Interviewer: Let's open on the surface itself. The target is a phage tail protein from Burkholderiaceae, and the binder is a 69-residue minibinder made of three helices. Here are the starting sequences.
Target: MTNPIFPADPKQDSKYYEVELEDPTLRTNMEGGYVVTRPKHTRKPRRTFKSGCTSITTDQRKVLENFYDLVRGGSVIFDWTDPVTGTVFQVRFKEKISFKYTGVGTAQLWDVTFTLEQA
Starting binder: SYNRRRARMFREARRRLEALAPRIARARRRGNPNIEEIEALYALARKKVAEGESPEGAENLIDMVEKLL

Folding the sequences together gives this model.
């Protein structure tokens, strides 16, 4: 049994791409105003990603909506290829997927954005 | 590498847009029923190439123009 795979089409682009690393530090405020720190854990910090696609069609929007439904929002871990690095991560959706209408004239177009957390 | 891939994508998008211009002009003269949508998508693709932000979006728009022609 293998993880679902995030759709390769529509292509993601860097306009919406962001990566944040987990803060690996536990901090304790002490008497006298100083802070004691230590690592939270021994594993590497996990990543949170933001990504998206620009100028996609309504049919491409449906592909992404169906994938969001397939993984039941943030419930199911899936394989996602980072569009900048090419690295495959195991992730889940951290929050809702968002579609913004960006159509021109009679052409229906969308931008999509989403946030992923490393499993 | 990633920056080189982006640069190649923009160069290809520019080449495709240049090749599309005479095809769009011909489509207009022949009364293509999709001409208004074709021209709107073409203009947007040119804008995205000029802005230099979304080569993937530009490629998608160019693909749509080609399908409507």
């Amino acid at each position: 049994m293998t993880n679902p795979i995030f759709p390769a089409d529509p292509k993601q682009d860097s306009k919406y791409y962001e990566v944040e690393l987990e803060d690996p530090t536990l901090r304790t405020n002490m008497e006298g105003g100083y802070v004691v720190t230590r690592p939270k854990h021994t594993r590497k910090p996990r990543r949170t990603f933001k990504s998206g696609c620009t100028s996609i069609t309504t049919d491409q929007r449906k592909v992404l909506e169906n994938f969001y439904d397939l993984v039941r929002g943030g419930s199911v871990i899936f394989d996602w290829t980072d569009p900048v690095t090419g690295t495959v991560f195991q992730v889940r959706f951290k929050e809702k997927i968002s579609f913004k209408y960006t159509g021109v004239g009679t052409a229906q177009l969308w931008d999509v954005t989403f946030t992923l957390e490393q499993a | 590498s990633y920056n080189r891939r982006r640069a190649r994508m923009f160069r290809e998008a520019r080449r495709r847009l240049e090749a599309l211009a005479p095809r769009i002009a011909r489509a207009r003269r022949r009364g293509n029923p999709n001409i208004e949508e074709i021209e709107a998508l073409y203009a947007l693709a040119r804008k995205k190439v000029a802005e230099g932000e979304s080569p993937e979006g530009a490629e998608n728009l160019i693909d749509m123009v080609e399908k409507l022609l």
What does the binder cover?

Designer: Mostly loops, plus the edge of a strand. One side is polar and charged: target residues Lys11, Gln12, Asp13, Ser14 and Lys15. The other is greasier, with target Val104, Ala107 and Leu109. Between them lies a strand with Thr54 and Ser55, and target Pro83 and Val84 sit at the margin. In the starting model, binder helix 1 reaches Ser14, Pro83 and Val84 through Tyr2, Arg5 and Arg6. Helix 2 lays Leu41 and its neighbours on the greasy patch. Helix 3 uses Glu59 to pair with Lys11, while Asn60, Leu61 and Met64 cover the middle. Everything here, structures and outcomes alike, is a computed forecast; no binding has been measured.

Interviewer: Take the first mutant, Y2Q, near the start of helix 1. Is it a better binder, a worse binder, or equivalent?

Designer: A worse binder, by a large predicted margin, so the starting design stays the incumbent. Binder Tyr2 hydrogen-bonds to target Ser14 and packs against Ser14 and Val84. Gln2 only grazes both. Glutamine is polar but has no aromatic ring, which probably explains the lost packing. Contacts also fade further away, where binder Glu56 no longer packs on Lys11 and Gln12.

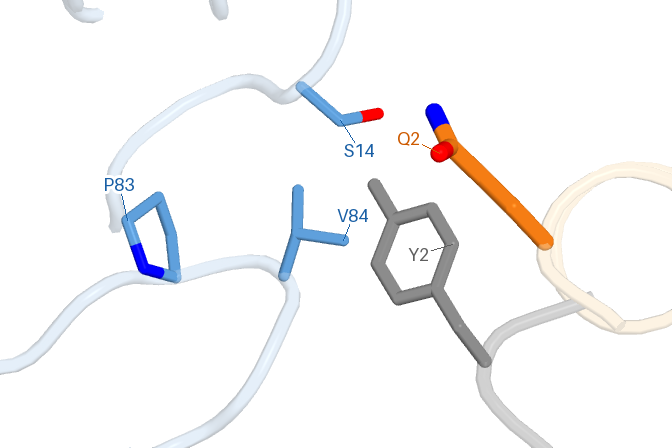
Close-up of Y2Q, with the old side chain gray, the new one orange, and target residues Ser14, Pro83 and Val84 blue. Only one of the repeated predictions is pictured each time, with dashes for its possible hydrogen bonds; only those that persist from model to model count as bonds in the text.

Interviewer: The next mutant combines I24V in helix 1, N32H in the loop after it, and G57A in helix 3. Is that an upgrade over the incumbent?

Designer: Yes, it's a predicted upgrade, and all three substitutions carry forward. Positions 24 and 32 have no steady target contact before or after. At 57, glycine merely brushes target Asp13, Thr54 and Ser55, whereas Ala57 packs on Thr54. That small added methyl is a plausible contributor, but the three changes arrive together, so none can claim the gain alone.

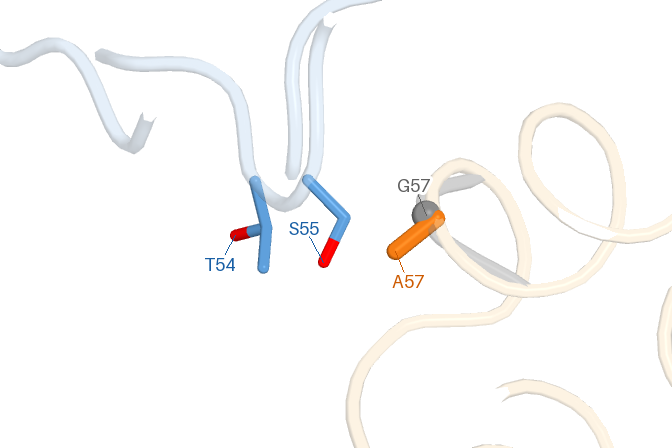
Close-up of G57A, with target residues Thr54 and Ser55.

Interviewer: Now R23K, R26E and R29K, all in helix 1. Weaker or stronger?

Designer: Neither, according to the prediction; the mutant ranks level and the incumbent stays. None of the three positions steadily touches the target, with the old side chains or the new. Even swapping a positive charge for a negative one at 26 leaves the ranking flat, presumably because the target is too far away to feel it much.

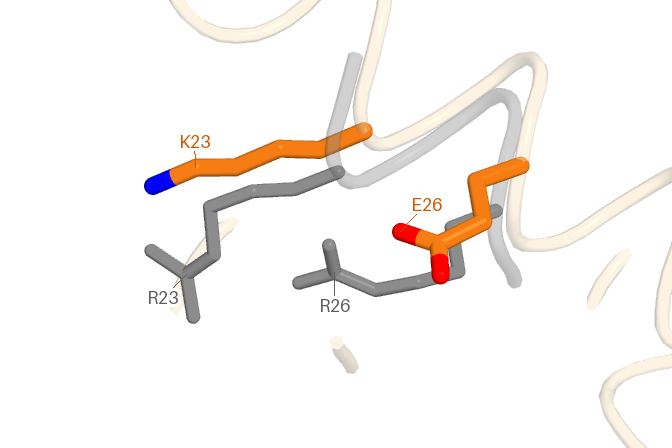
Close-up of R23K and R26E, where no target residue is close enough to be drawn.

Interviewer: Move to helix 2, with L41A. Ranked against the incumbent, which binds the target more strongly?

Designer: The incumbent, by a wide predicted margin, so Leu41 stays. Leu41 packs on target Ala107 and Leu109, and Ala41 has no steady contact with either. The likely reason is size: alanine is too small to fill the space leucine occupies. Binder Glu37 picks up contacts with target Thr106, but Met64 lets go of Leu109, and the new contacts don't appear to compensate.

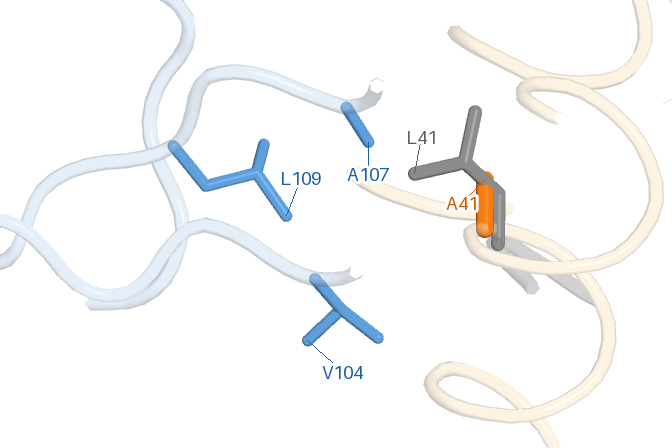
Close-up of L41A, with target residues Val104, Ala107 and Leu109.

Interviewer: Then a triple mutant: R6K in helix 1, S54Y in the loop before helix 3, and A57F in helix 3. Would that be a gain or a loss for binding?

Designer: A loss, and a large one in the prediction; the incumbent is unchanged. Before the change, binder Arg6 hydrogen-bonds to target Ser14, Ser54 to Asp13, and Ala57 packs on Thr54. Afterwards the model can't place the binder with confidence, so there are no new contacts worth reading. Two bulky aromatics replacing two small residues may be too much to fit, but the mutant doesn't show which substitution does the harm.

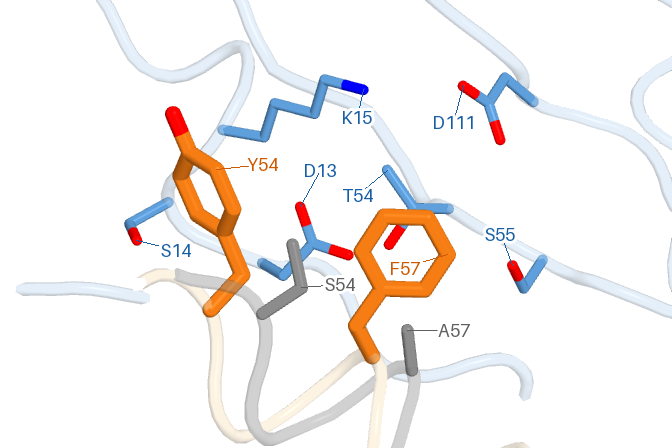
Close-up of A57F and S54Y, with target residues Asp13, Ser14, Lys15, Thr54, Ser55 and Asp111.

Interviewer: Next, E37D in helix 2, E53R in the loop, and E56W in helix 3. Does this mutant show enhanced affinity over the incumbent?

Designer: No, the predicted affinity is much diminished, and the incumbent holds. It isn't for want of new contacts. Asp37 gives up Ala107 but hydrogen-bonds to target Thr106, and Arg53 bonds to Ser14 and packs on Lys15. Trp56, however, keeps Lys11 and loses Gln12. Elsewhere, Tyr2 and Arg6 lose their hydrogen bonds to Ser14, and Glu59 loses its salt bridge with Lys11. One possible reason is charge: the binder gives up an acid and adds a base beside a target loop that carries two lysines. The blame can't be divided among the three.

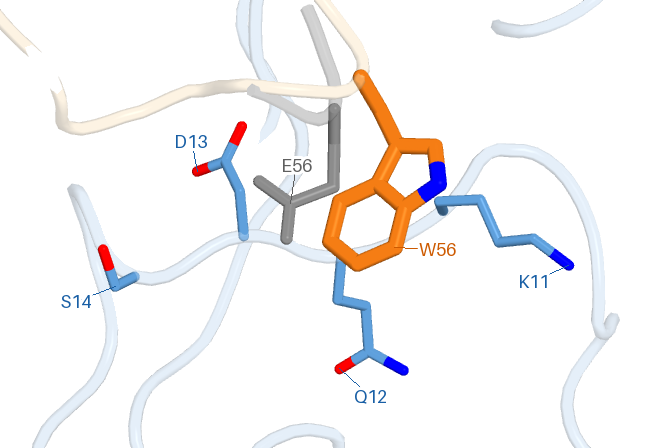
Close-up of E56W, with target residues Lys11, Gln12, Asp13 and Ser14.

Interviewer: Back to position 41, this time with something larger: L41W. Better binder, worse binder, or equivalent?

Designer: Worse, and the predicted drop is large, so leucine remains. Leu41's packing on target Ala107 and Leu109 has no readable replacement, because the model is unsure where the binder sits. Tryptophan is greasy enough for this patch, so its bulk is the likelier problem.

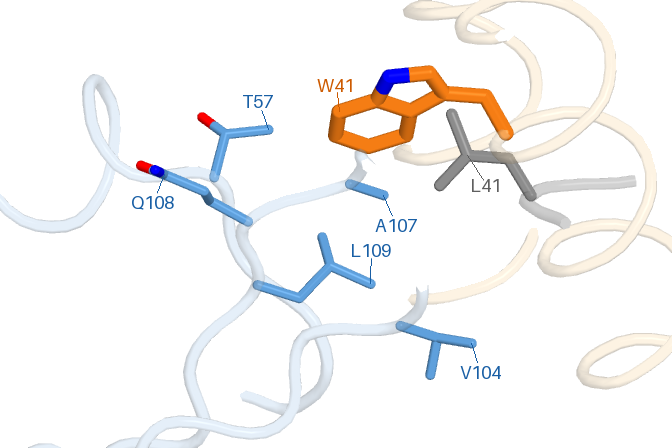
Close-up of L41W, with target residues Thr57, Val104, Ala107, Gln108 and Leu109.

Interviewer: Another triple: E37L in helix 2, with E59D and L61A in helix 3. Is it an upgrade?

Designer: No, it's a steep downgrade on the prediction, and nothing carries forward. In the incumbent, binder Glu37 packs on target Ala107, Glu59 forms a salt bridge with Lys11, and Leu61 packs on Ser55 and Leu109. The mutant has no trustworthy placement, so the fate of each contact is unknown. Trimming Leu61 to alanine removes greasy surface and could well hurt, but that is a guess the combined result can't confirm.

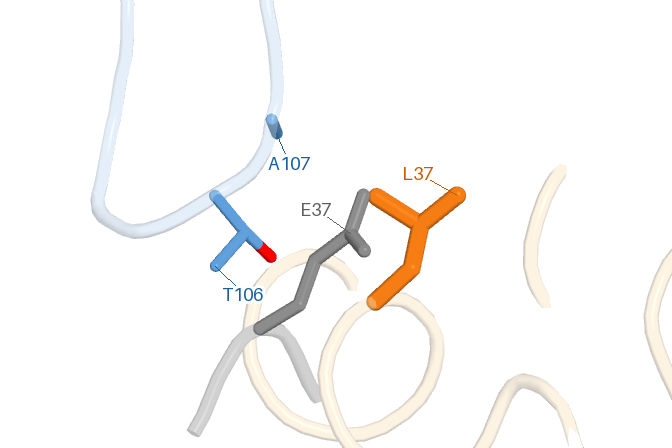
Close-up of E37L, with target residues Thr106 and Ala107.

Interviewer: Position 41 again, now small and polar: L41S. Weaker or stronger?

Designer: Weaker, by a large predicted margin; the incumbent keeps Leu41. Once more the packing on target Ala107 and Leu109 has no confident successor. Serine is both smaller and more polar than leucine, a poor match for a greasy patch.

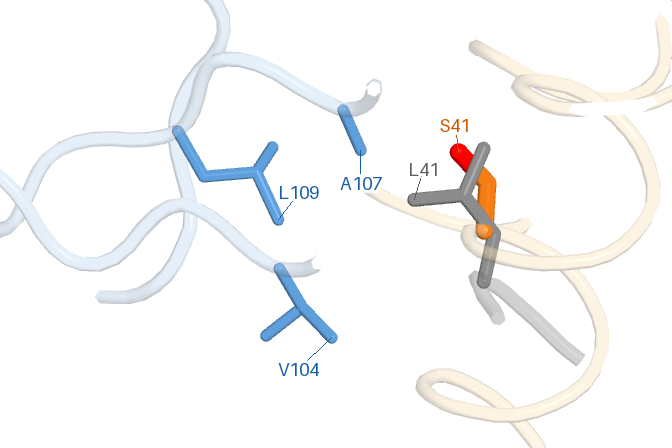
Close-up of L41S, with target residues Val104, Ala107 and Leu109.

Interviewer: In the loop before helix 3, S54E is a single substitution. How does it rank against the incumbent?

Designer: The mutant ranks as the stronger predicted binder and becomes the new incumbent. Ser54 hydrogen-bonds to target Asp13; Glu54 instead packs across Asp13, Lys15 and Thr54. A longer side chain with a negative charge near Lys15 probably helps, even with Asp13 close by. The change has a price, since binder Arg6 loses its hydrogen bond to Ser14.

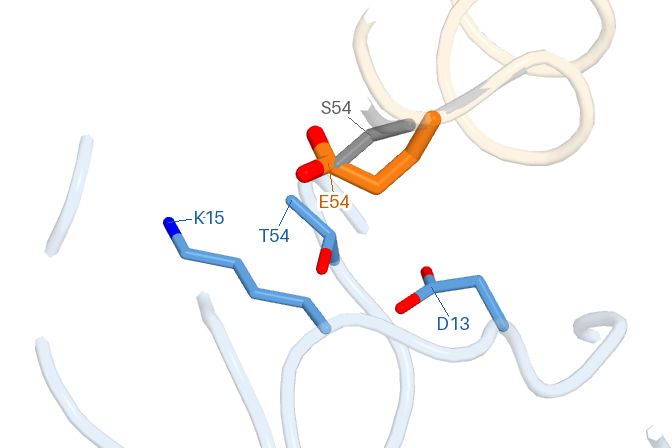
Close-up of S54E, with target residues Asp13, Lys15 and Thr54.

Interviewer: Keep the charge but shorten the side chain: E54D. A gain or a loss?

Designer: A loss, predicted to be large, so Glu54 stays. Asp54 still packs on target Lys15 and Thr54, but its contact with Asp13 is now just two negative charges near each other. The shorter reach seems to matter, though so big a drop is more than these modest contact changes readily explain.

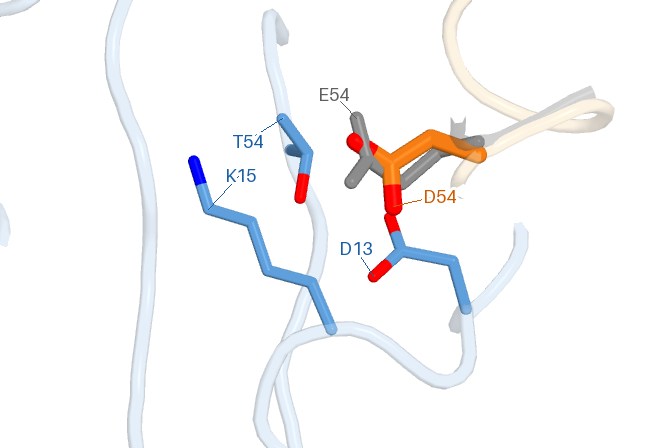
Close-up of E54D, with target residues Asp13, Lys15 and Thr54.

Interviewer: And E54F, at the same spot? Does it show enhanced affinity?

Designer: No, much diminished in the prediction, and the incumbent stands. Phe54 packs only on target Lys15, giving up Asp13 and Thr54. It also has no charge to offer that lysine, which is a likely part of the cost.

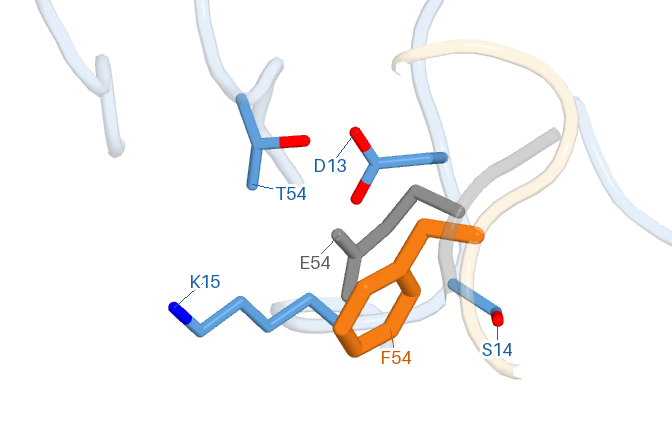
Close-up of E54F, with target residues Asp13, Ser14, Lys15 and Thr54.

Interviewer: Now R14K in helix 1, L41I in helix 2 and E54S in the loop, together. Better, worse, or equivalent?

Designer: A worse binder, the model predicts, so none of the three is kept. Position 14 has no steady target contact either way. Ile41 holds on to target Ala107 but drops Leu109. Ser54 returns to its hydrogen bond with Asp13, and Arg6 regains its own with Ser14. Losing the glutamate's charge and reach probably costs something, but isoleucine's different shape may too, and this mutant can't separate them.

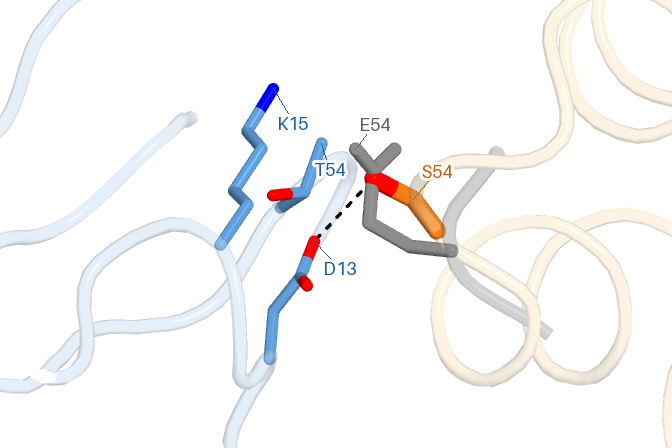
Close-up of E54S, with target residues Asp13, Lys15 and Thr54.

Interviewer: A charge reversal in helix 2: E37R. Upgrade or downgrade?

Designer: Neither; it's a sideways move in the prediction, and the incumbent keeps Glu37. Both Glu37 and Arg37 pack on target Ala107. Alanine has no charge, so the contact may depend little on the sign of the side chain.

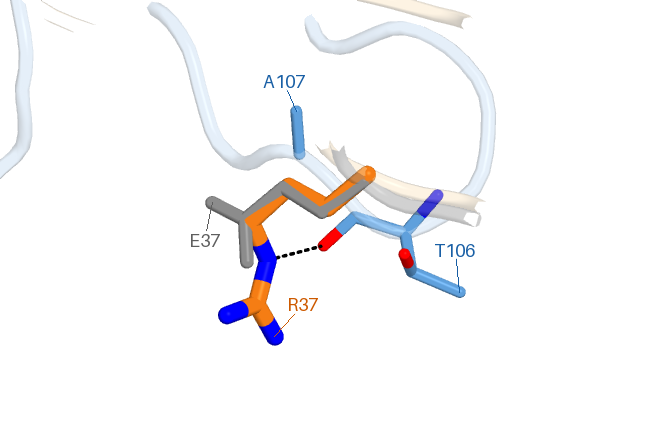
Close-up of E37R, with target residues Thr106 and Ala107.

Interviewer: Its neighbour, E36Q, removes a charge. Weaker or stronger?

Designer: Neither, as far as the model can tell, and Glu36 stays. Before and after, the side chain only skims target Thr106. With so slight a contact, losing the charge would be expected to matter little.

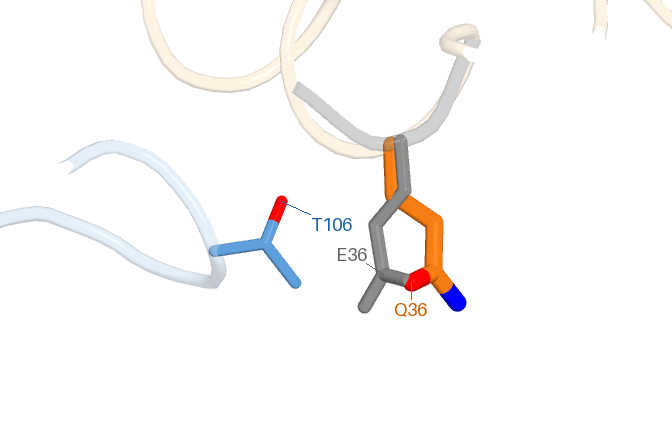
Close-up of E36Q, with target residue Thr106.

Interviewer: Last in helix 2, K48S. Which ranks higher, the mutant or the incumbent?

Designer: The incumbent is the stronger predicted binder, so Lys48 remains. Lys48 touches target Thr54 and Ser55 only lightly, and the shorter Ser48 doesn't reach them steadily. Other contacts shift as well: binder Ala40 loses Val104 and Glu54 loses Thr54, while Glu37 gains Thr106. Shortening the side chain is a plausible cause, but the direct contacts alone don't fully account for the drop.

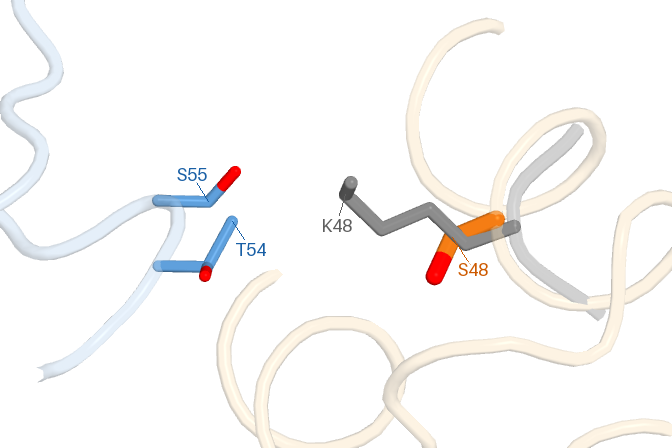
Close-up of K48S, with target residues Thr54 and Ser55.

Interviewer: So which design comes out on top?

Designer: The one carrying I24V, N32H, G57A and S54E. It is predicted to bind far better than the start, with a confidently modelled interface.
Final binder: SYNRRRARMFREARRRLEALAPRVARARRRGHPNIEEIEALYALARKKVAEGEEPEAAENLIDMVEKLL

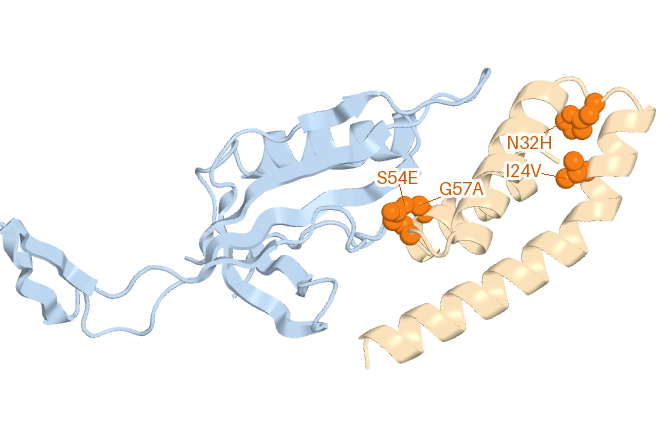
The whole final complex, target pale blue and binder pale orange, with the side chains that differ from the start shown as orange spheres.

Interviewer: What does this target want from a binder?

Designer: The predictions favor a leucine at binder position 41, against target Ala107 and Leu109. Alanine, serine and tryptophan each fail there on their own, so avoid side chains that are too small, too polar or too bulky. Isoleucine is doubtful, having been tried only in company.

At position 54, they favor glutamate, long and negative, beside target Lys15 and Thr54. Serine is weaker, and aspartate and phenylalanine fare much worse. Tyrosine at position 2 suits target Ser14 and Val84, and glutamine is a poor stand-in. Lys48 is worth keeping despite its light touch.

Other advice is more tentative. A small residue at 57 looks sensible, since alanine sits in a winning combination and phenylalanine in a losing one. Acids at 56 and 59 suit the neighbourhood of target Lys11, and Leu61 covers Ser55 and Leu109, but changes there were only tried in groups. Arg5, Ala40, Leu44, Asn60 and Met64 also make contacts in the final model, and remain untested.

There is freedom too. Position 37 accepts glutamate or arginine, 36 accepts glutamine, and the outward-facing helix 1 positions 23, 26 and 29 can change together with little predicted effect on binding.